# Mutating a minibinder against a RinA family regulator

The target is a RinA family phage transcriptional regulator from Bacillota, possibly one domain of the full protein.

Target sequence: MSEDRKRDNRFRTVEKLLYIHHDCEKTRYPQLDKAIDRIRDDKYYPIIEMRYFRKMKMDEIIEKLPYSRKTVYDKRNKLIDRIIDVMYADDIMKEIMETKKDA

The binder is a helical miniprotein of 91 residues.

Starting binder sequence: QEELSEEEEEFLLDQLEDALYMLMDAEDEAAIARLTARVRRLFSSFPRNKKREVLERLASQFSSPRERRILRRVLRNYPNSADFDRILAAQ

The predicted pose of the binder on its target:
Amino acid sequence: MSEDRKRDNRFRTVEKLLYIHHDCEKTRYPQLDKAIDRIRDDKYYPIIEMRYFRKMKMDEIIEKLPYSRKTVYDKRNKLIDRIIDVMYADDIMKEIMETKKDA
Amino acid sequence: QEELSEEEEEFLLDQLEDALYMLMDAEDEAAIARLTARVRRLFSSFPRNKKREVLERLASQFSSPRERRILRRVLRNYPNSADFDRILAAQ
């Protein structure tokens, strides 16, 4: 429950940052830039571009791409999770080290 | 009631619809419980004055009798039950 809430908060934060990132002329979030660079070559990257940079609604994206609704949501979620991993790497590492210490 | 931007509402709706799709397909009892809690948390995040519109959209999206039973069960805490039943019946 606490882990699910933490992930949901990070997911929501990444969505907000992606939505404004394309309109910013200067980088305010270097870890976001790093994360975007890491996913740019992913086959499903156009979903991120369409949703957050071109600001299309999910129904419009699903209509334009040759993927099922389930696939579009699944791949979007996985790409956002990869962004989370890059942006919150230090926090995640600390959590892993604390778990090993307690075990 | 907290005010959300239009964009925040759209993102929240994307997450809510996705969670409901996963819940409709879930067979594992632990997964069903986890997804139910997530659906309720996401729905409760909408302002009270937006919850009717959100419910109407969900009822349109998830229109089968099974899907409506799931919606009715997981969103039973919707504050206006007369509107809830009317909305689900109309779709």

The site is mostly helical and highly charged. One target stretch contributes D4, R5, R7, D8, F11, R12, E15, K16 and Y19. Later segments add R51, Y52, loop residue K57, M58, R69, K70, Y73, R76 and N77. The starting binder lays helix 1 across this surface, while arginines on its helix 2 face target D4 and D8.

No affinity measurements support what follows: structures and outcomes alike are predictions. Mutations always refer to the binder, and each mutant is compared with the running best, initially the starting design.

## F11P, D14Q and R41L

The predicted binding call for F11P, D14Q and R41L is a loss. The mutant cannot be placed reliably on the target. In the starting design, binder F11 rests against target E15, Y19, R51 and Y52, while binder D14 and R41 form salt bridges with target R51 and D8, respectively. The mutations remove a ring and both charges, and proline tends to disrupt helices, so any could be responsible.

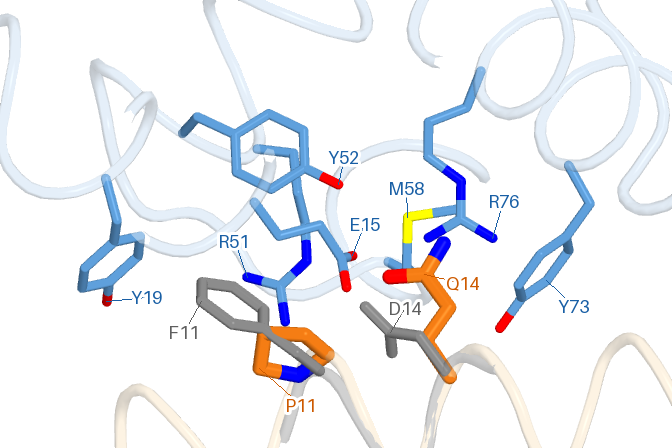
F11P and D14Q are overlaid on the earlier pose near target Y19, R51 and Y52, with old side chains gray, new ones orange and target residues blue. In every panel, a dashed line is a polar contact in that particular model; some don't hold up in repeat predictions, and the text doesn't count them.

## D14E and E29P

Applied to the running best, D14E with E29P is predicted to favor binding strongly. On helix 1, the longer E14 keeps the salt bridge to target R51 and the contact with M58, and also reaches R76 and Y73, though it stays near the like-charged E15. The pose shifts, bringing binder F11 against target D8, F11 and R12. Position 29 on helix 2 makes no lasting target contact, so glutamate's reach is a plausible explanation, but it is not isolated. Both mutations carry forward.

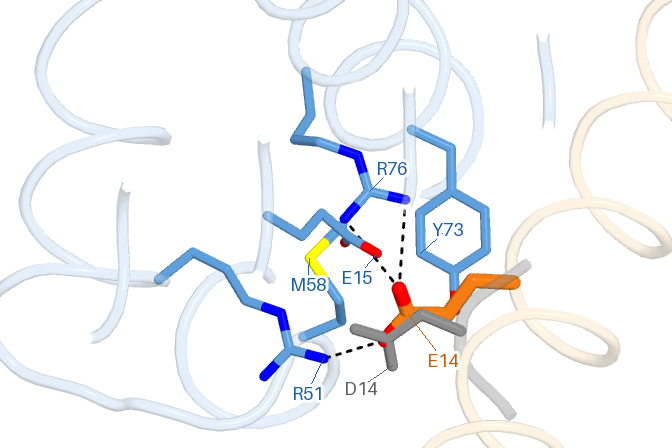
D14E is shown with target E15, R51, M58, Y73 and R76.

## F11Y and R57Y

In the models, F11Y with R57Y appears to compromise binding severely. Binder Y11 hydrogen-bonds to target E15, giving up the phenylalanine's packing against D8, F11 and R12. On helix 3, Y57 replaces a like-charge approach to target R69 with a hydrogen bond. The pose moves, however, and binder E8 and E10 lose their salt bridges to target R12 and R51. The new hydrogen bonds seem poor compensation.

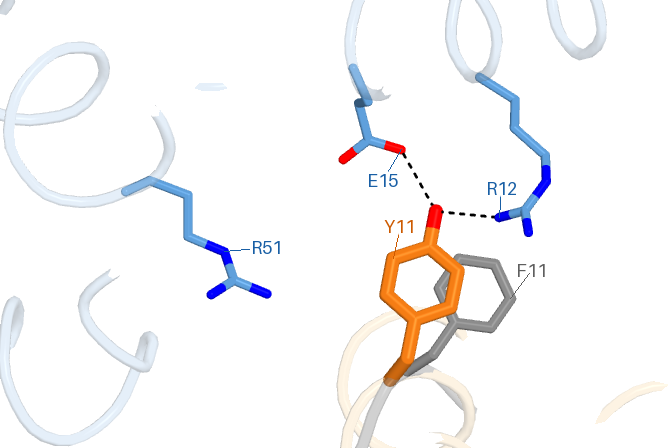
F11Y is shown near target R12, E15 and R51, with the old binder overlaid on the new pose.

## D18S, Y21G and M22N

Predicted engagement of the target by the D18S, Y21G, M22N mutant wanes sharply. No dependable pose emerges. Binder D18 had touched target Y73 and hydrogen-bonded to N77, while binder Y21 lay against target R69 and K70. M22 had no stable contact. Glycine removes the ring and favors helix fraying, making Y21G a reasonable suspect.

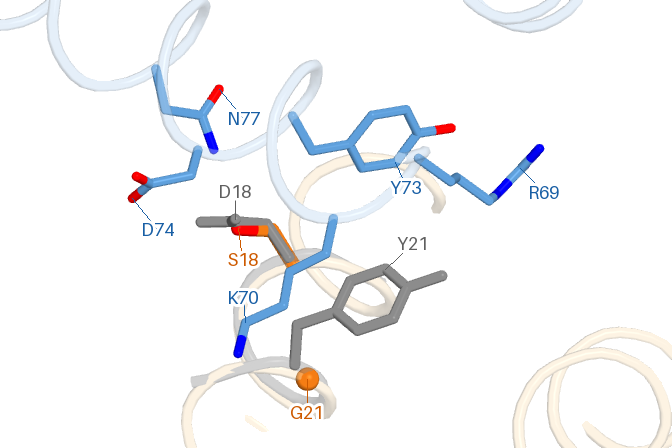
D18S and Y21G are overlaid on the earlier pose beside target R69, K70, Y73 and N77.

## F11Y, E14A and D18A

Predicted affinity for the F11Y, E14A, D18A mutant goes down steeply. Its placement is uncertain. Alanine cannot maintain the salt bridges from binder position 14 to target R51 and R76, or the side-chain hydrogen bond from position 18 to target N77. Tyrosine also adds a hydroxyl to a packed ring, so the damage may be spread along helix 1.

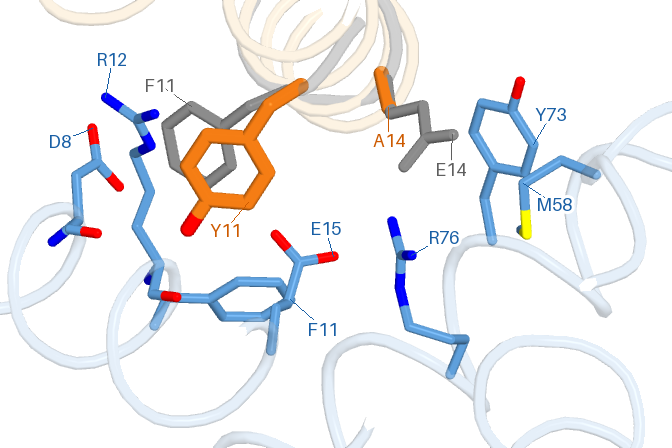
F11Y and E14A are overlaid on the earlier pose near target F11, R12, E15, Y73 and R76.

## E14Q, Y21T and R38K

Following E14Q, Y21T and R38K, the modelled complex is much less stable. The binder finds no convincing position. Glutamine keeps glutamate's length but lacks the charge that paired with target R51 and R76. Threonine offers target R69 and K70 less surface than tyrosine, and lysine on helix 2 may not reproduce arginine's bridges to target D4 and D8.

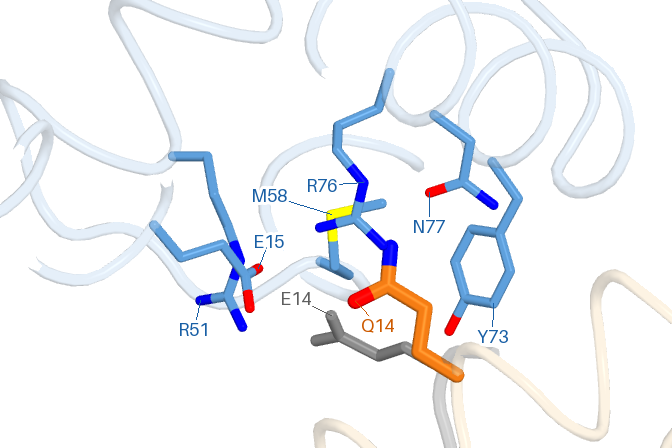
E14Q is overlaid on the earlier pose among target E15, R51, M58, Y73 and R76.

## E17K, D18S and F84L

The predicted binding call for E17K, D18S and F84L is a gain. Binder K17 still leans on target Y73, though it loses the glutamate's hydrogen bond there and its salt bridge to R69. Binder S18 keeps the hydrogen bond to target N77 without placing a negative charge beside D74, a relief that may help. Elsewhere, binder E7 and E8 pick up target Y19 and K16. Position 84 on helix 5 has no persistent target contact.

All three mutations carry forward. D18S also appeared with Y21G and M22N, so that earlier loss probably depends on its companions.

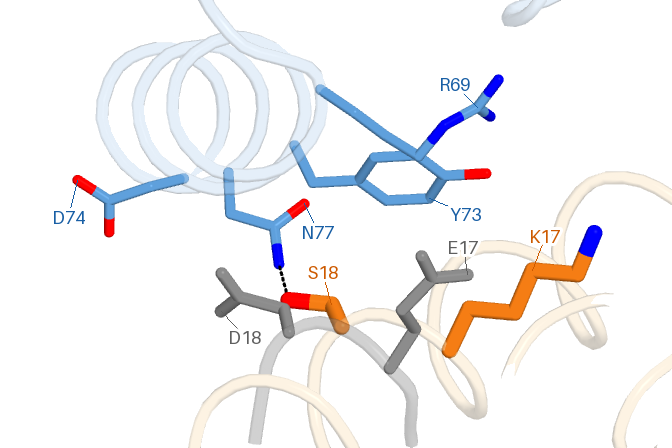
D18S and E17K are shown with target R69, Y73, D74 and N77.

## E14D, M22P and L42F

Applied to the running best, the set E14D, M22P and L42F is predicted to favor binding. Back at aspartate, binder position 14 keeps target R51, M58 and Y73, and trades its R76 salt bridge for a hydrogen bond involving the backbone. Binder S18 also gains a hydrogen bond to target R76. On helix 2, F42 sits against target D8, which leucine only grazed. P22 makes no lasting contact, and its role is unexplained. All three carry forward, so glutamate's extra length is evidently dispensable in this background.

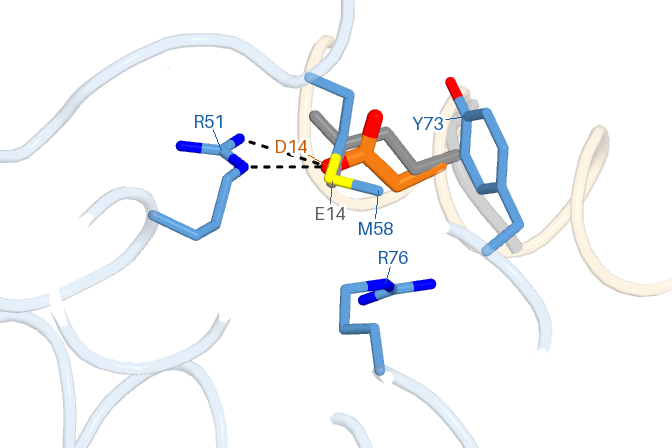
E14D is shown with target R51, M58, Y73 and R76.

## F11W, Q15R and S18V

By prediction, the set F11W, Q15R and S18V appears to compromise binding badly. Binder W11 touches target E15 and K16 but leaves Y19, R51 and Y52, which phenylalanine contacts in the running best. Binder R15 gains a salt bridge to target E15. Binder V18 contacts target Y73 and N77 but cannot make serine's hydrogen bonds to R76 and N77. The altered ring fit and lost hydroxyl may outweigh the new charge pair.

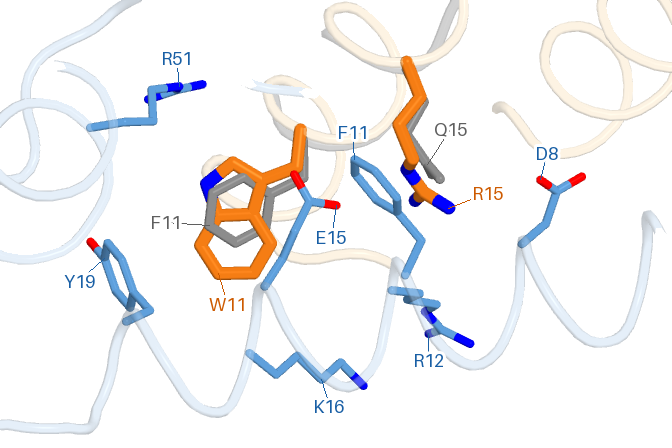
F11W and Q15R are shown near target F11, R12, E15, K16, Y19 and R51.

## L12A, A31E and S44T

Predicted engagement by the L12A, A31E, S44T mutant persists about unchanged. None of these binder positions had a steady partner, and afterward only A12 brushes the target, at R12. Binder Q15 gains hydrogen bonds to target R12 and the D8 backbone, while a few other contacts lapse. These positions seem peripheral, and the running best stays.

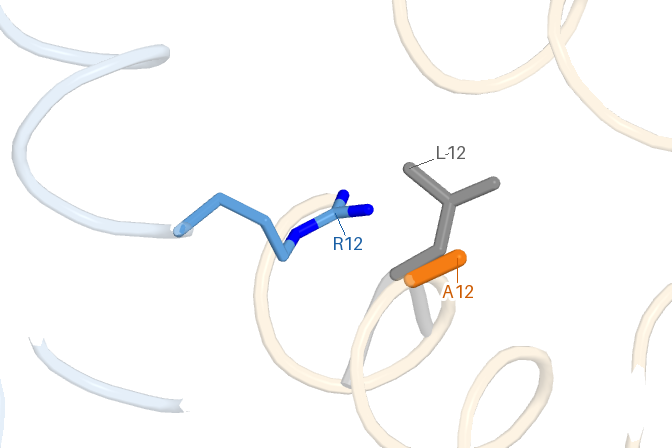
L12A is shown beside target R12.

## E7D, F11L and R41N

Predicted affinity for the E7D, F11L, R41N mutant goes down. Binder D7 stays against target Y19 and adds a hydrogen bond. The smaller L11 retains target Y19 and Y52 but loses E15 and R51. Binder N41 exchanges the salt bridge with target D8 for a hydrogen bond to R5. Reduced packing and the lost charge pair are both plausible costs.

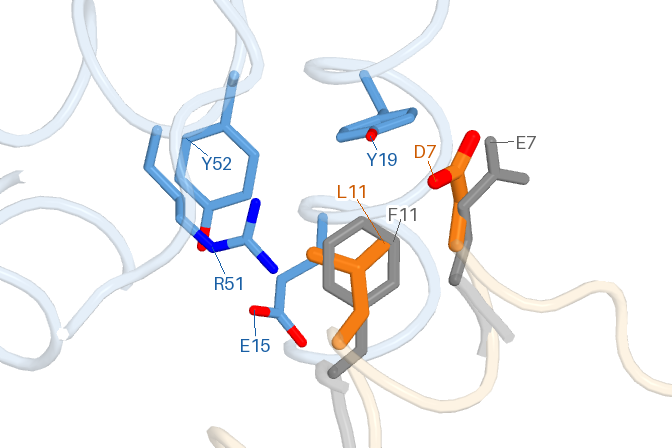
F11L and E7D are shown with target E15, Y19, R51 and Y52.

## E7R, D14W and Q61W

Following E7R, D14W and Q61W, the complex is predicted to be far less stable. No trustworthy arrangement is found. Tryptophan puts a bulky, neutral ring where binder D14 paired with target R51 between M58 and Y73, the likeliest problem. E7R also reverses a charge beside target Y19, and Q61W enlarges a helix 3 residue that only skimmed target R69.

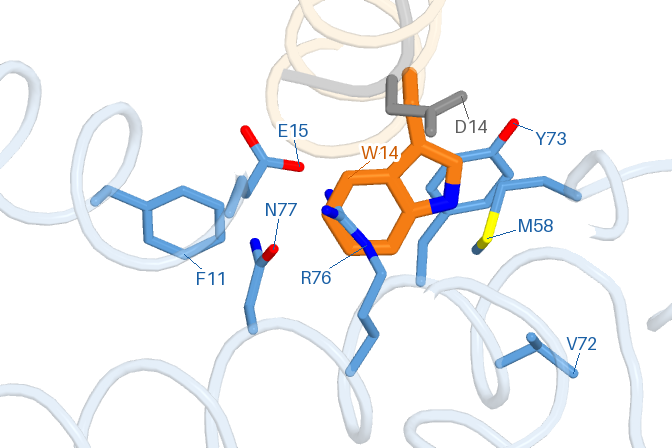
D14W is overlaid on the earlier pose near target E15, M58, Y73 and R76.

## E10Q and S18Q

The predicted binding call for E10Q with S18Q is a large loss. The pose is left unresolved. Binder E10 lay against target K57, so neutralizing it may weaken electrostatic attraction. Glutamine at binder position 18 can hydrogen-bond, but may be too long to meet target R76 and N77 as serine does. The two effects cannot be separated.

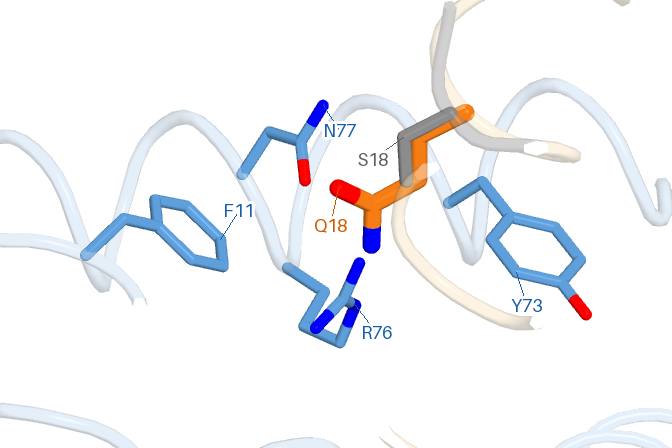
S18Q is overlaid on the earlier pose with target F11, Y73, R76 and N77.

## E7I, Q15N and Y21G

Applied to the running best, the set E7I, Q15N and Y21G is predicted to disfavor binding strongly. The mutant lacks a credible pose. Binder E7 had contacted target Y19, and binder Q15 had contacted target F11. Glycine again removes binder Y21, which now covers target R69, K70 and Y73, strengthening the suspicion that this ring matters.

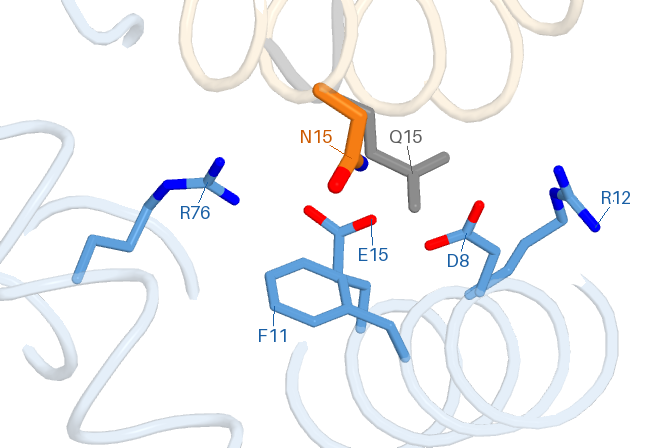
Q15N is overlaid on the earlier pose near target F11, R12, E15 and R76.

## Q15N, K17D and S18D

In the models, the set Q15N, K17D and S18D appears to be roughly neutral. Binder N15 trades contact with target F11 for hydrogen bonds to E15 and R76, and binder D17 remains against target Y73. Binder D18 keeps the target N77 hydrogen bond and forms a salt bridge with R76, but again approaches the negative D74. Gains and costs seem to cancel, and the running best stays. Q15N is tolerated here, which points toward E7I or Y21G in the preceding mutant.

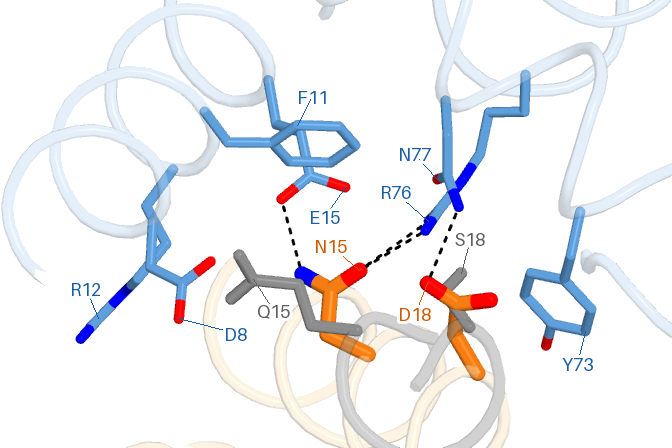
S18D and Q15N are shown near target F11, E15, Y73, R76 and N77.

## S18A, D25H and R41I

Predicted engagement by the S18A, D25H, R41I mutant wanes greatly. Its position on the target is unclear. Each mutation removes a polar link: binder S18 to target R76 and N77, binder D25 to target K70, and binder R41 to target D8. The cost may be cumulative.

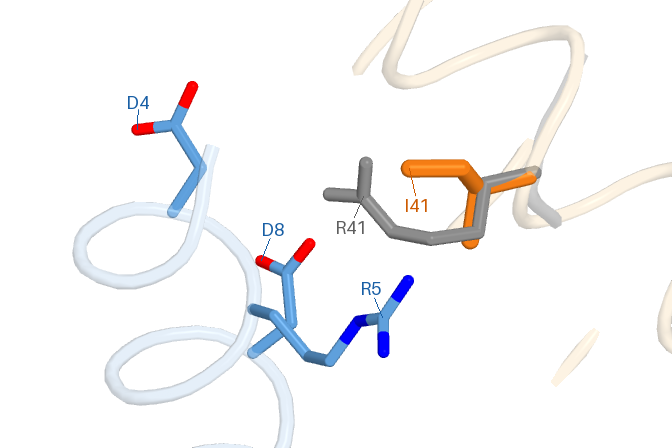
R41I is overlaid on the earlier pose with target D4, R5 and D8.

## E7R, E10K and K17I

Predicted affinity for the E7R, E10K, K17I mutant goes down sharply. No reliable complex is obtained. Binder positions 7 and 10, which touched target Y19 and K57, both turn positive near a surface bearing R51 and K57, so repulsion is plausible. K17I also changes the side chain against target Y73.

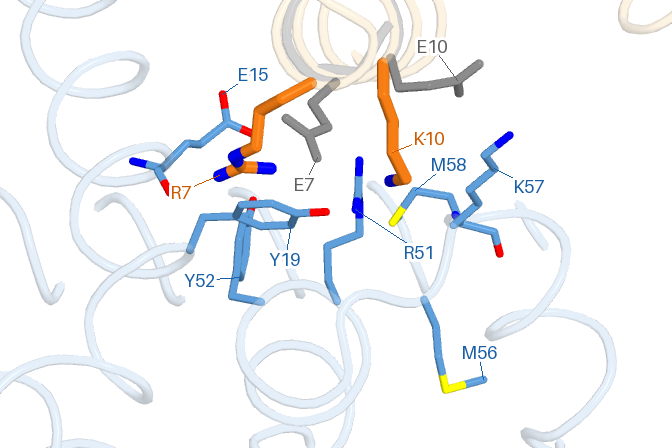
E7R and E10K are overlaid on the earlier pose near target Y19, R51, Y52 and K57.

## The final design and the target's preferences

The best design overall is the E14D, M22P, L42F mutant. It differs from the start by E17K, D18S, M22P, E29P, L42F and F84L, with position 14 back at aspartate. It is predicted to bind far better than the start, and its interface is modelled with confidence.

Final binder sequence: QEELSEEEEEFLLDQLKSALYPLMDAEDPAAIARLTARVRRFFSSFPRNKKREVLERLASQFSSPRERRILRRVLRNYPNSADLDRILAAQ

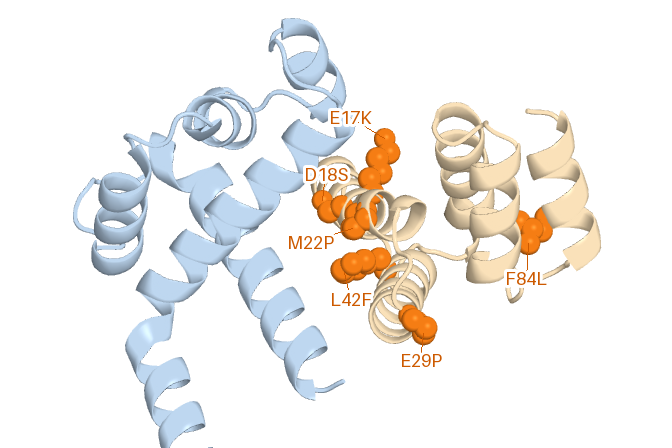
The final complex shows the target in pale blue and the binder in pale orange, with side chains that differ from the start as orange spheres.

Because mutations come in groups, each preference is an inference. On binder helix 1, the predictions favor phenylalanine at 11 against target E15, Y19, R51 and Y52, and an acid of either length at 14 for target R51. They favor a short polar side chain at 18, serine or aspartate, for target R76 and N77, and tyrosine at 21 over target R69, K70 and Y73. Binder positions 15 and 17 seem more permissive.

Around this core, the predictions favor keeping binder acids at 7, 10 and 25, facing target Y19, K57 and K70, respectively. On helix 2, they favor retaining arginines 34, 38 and 41 opposite target D4 and D8, with F42 alongside. They argue against replacing binder F11, neutralizing 14, putting a long or nonpolar residue at 18, removing the ring at 21, dropping the charge at 41, or turning 7 and 10 positive.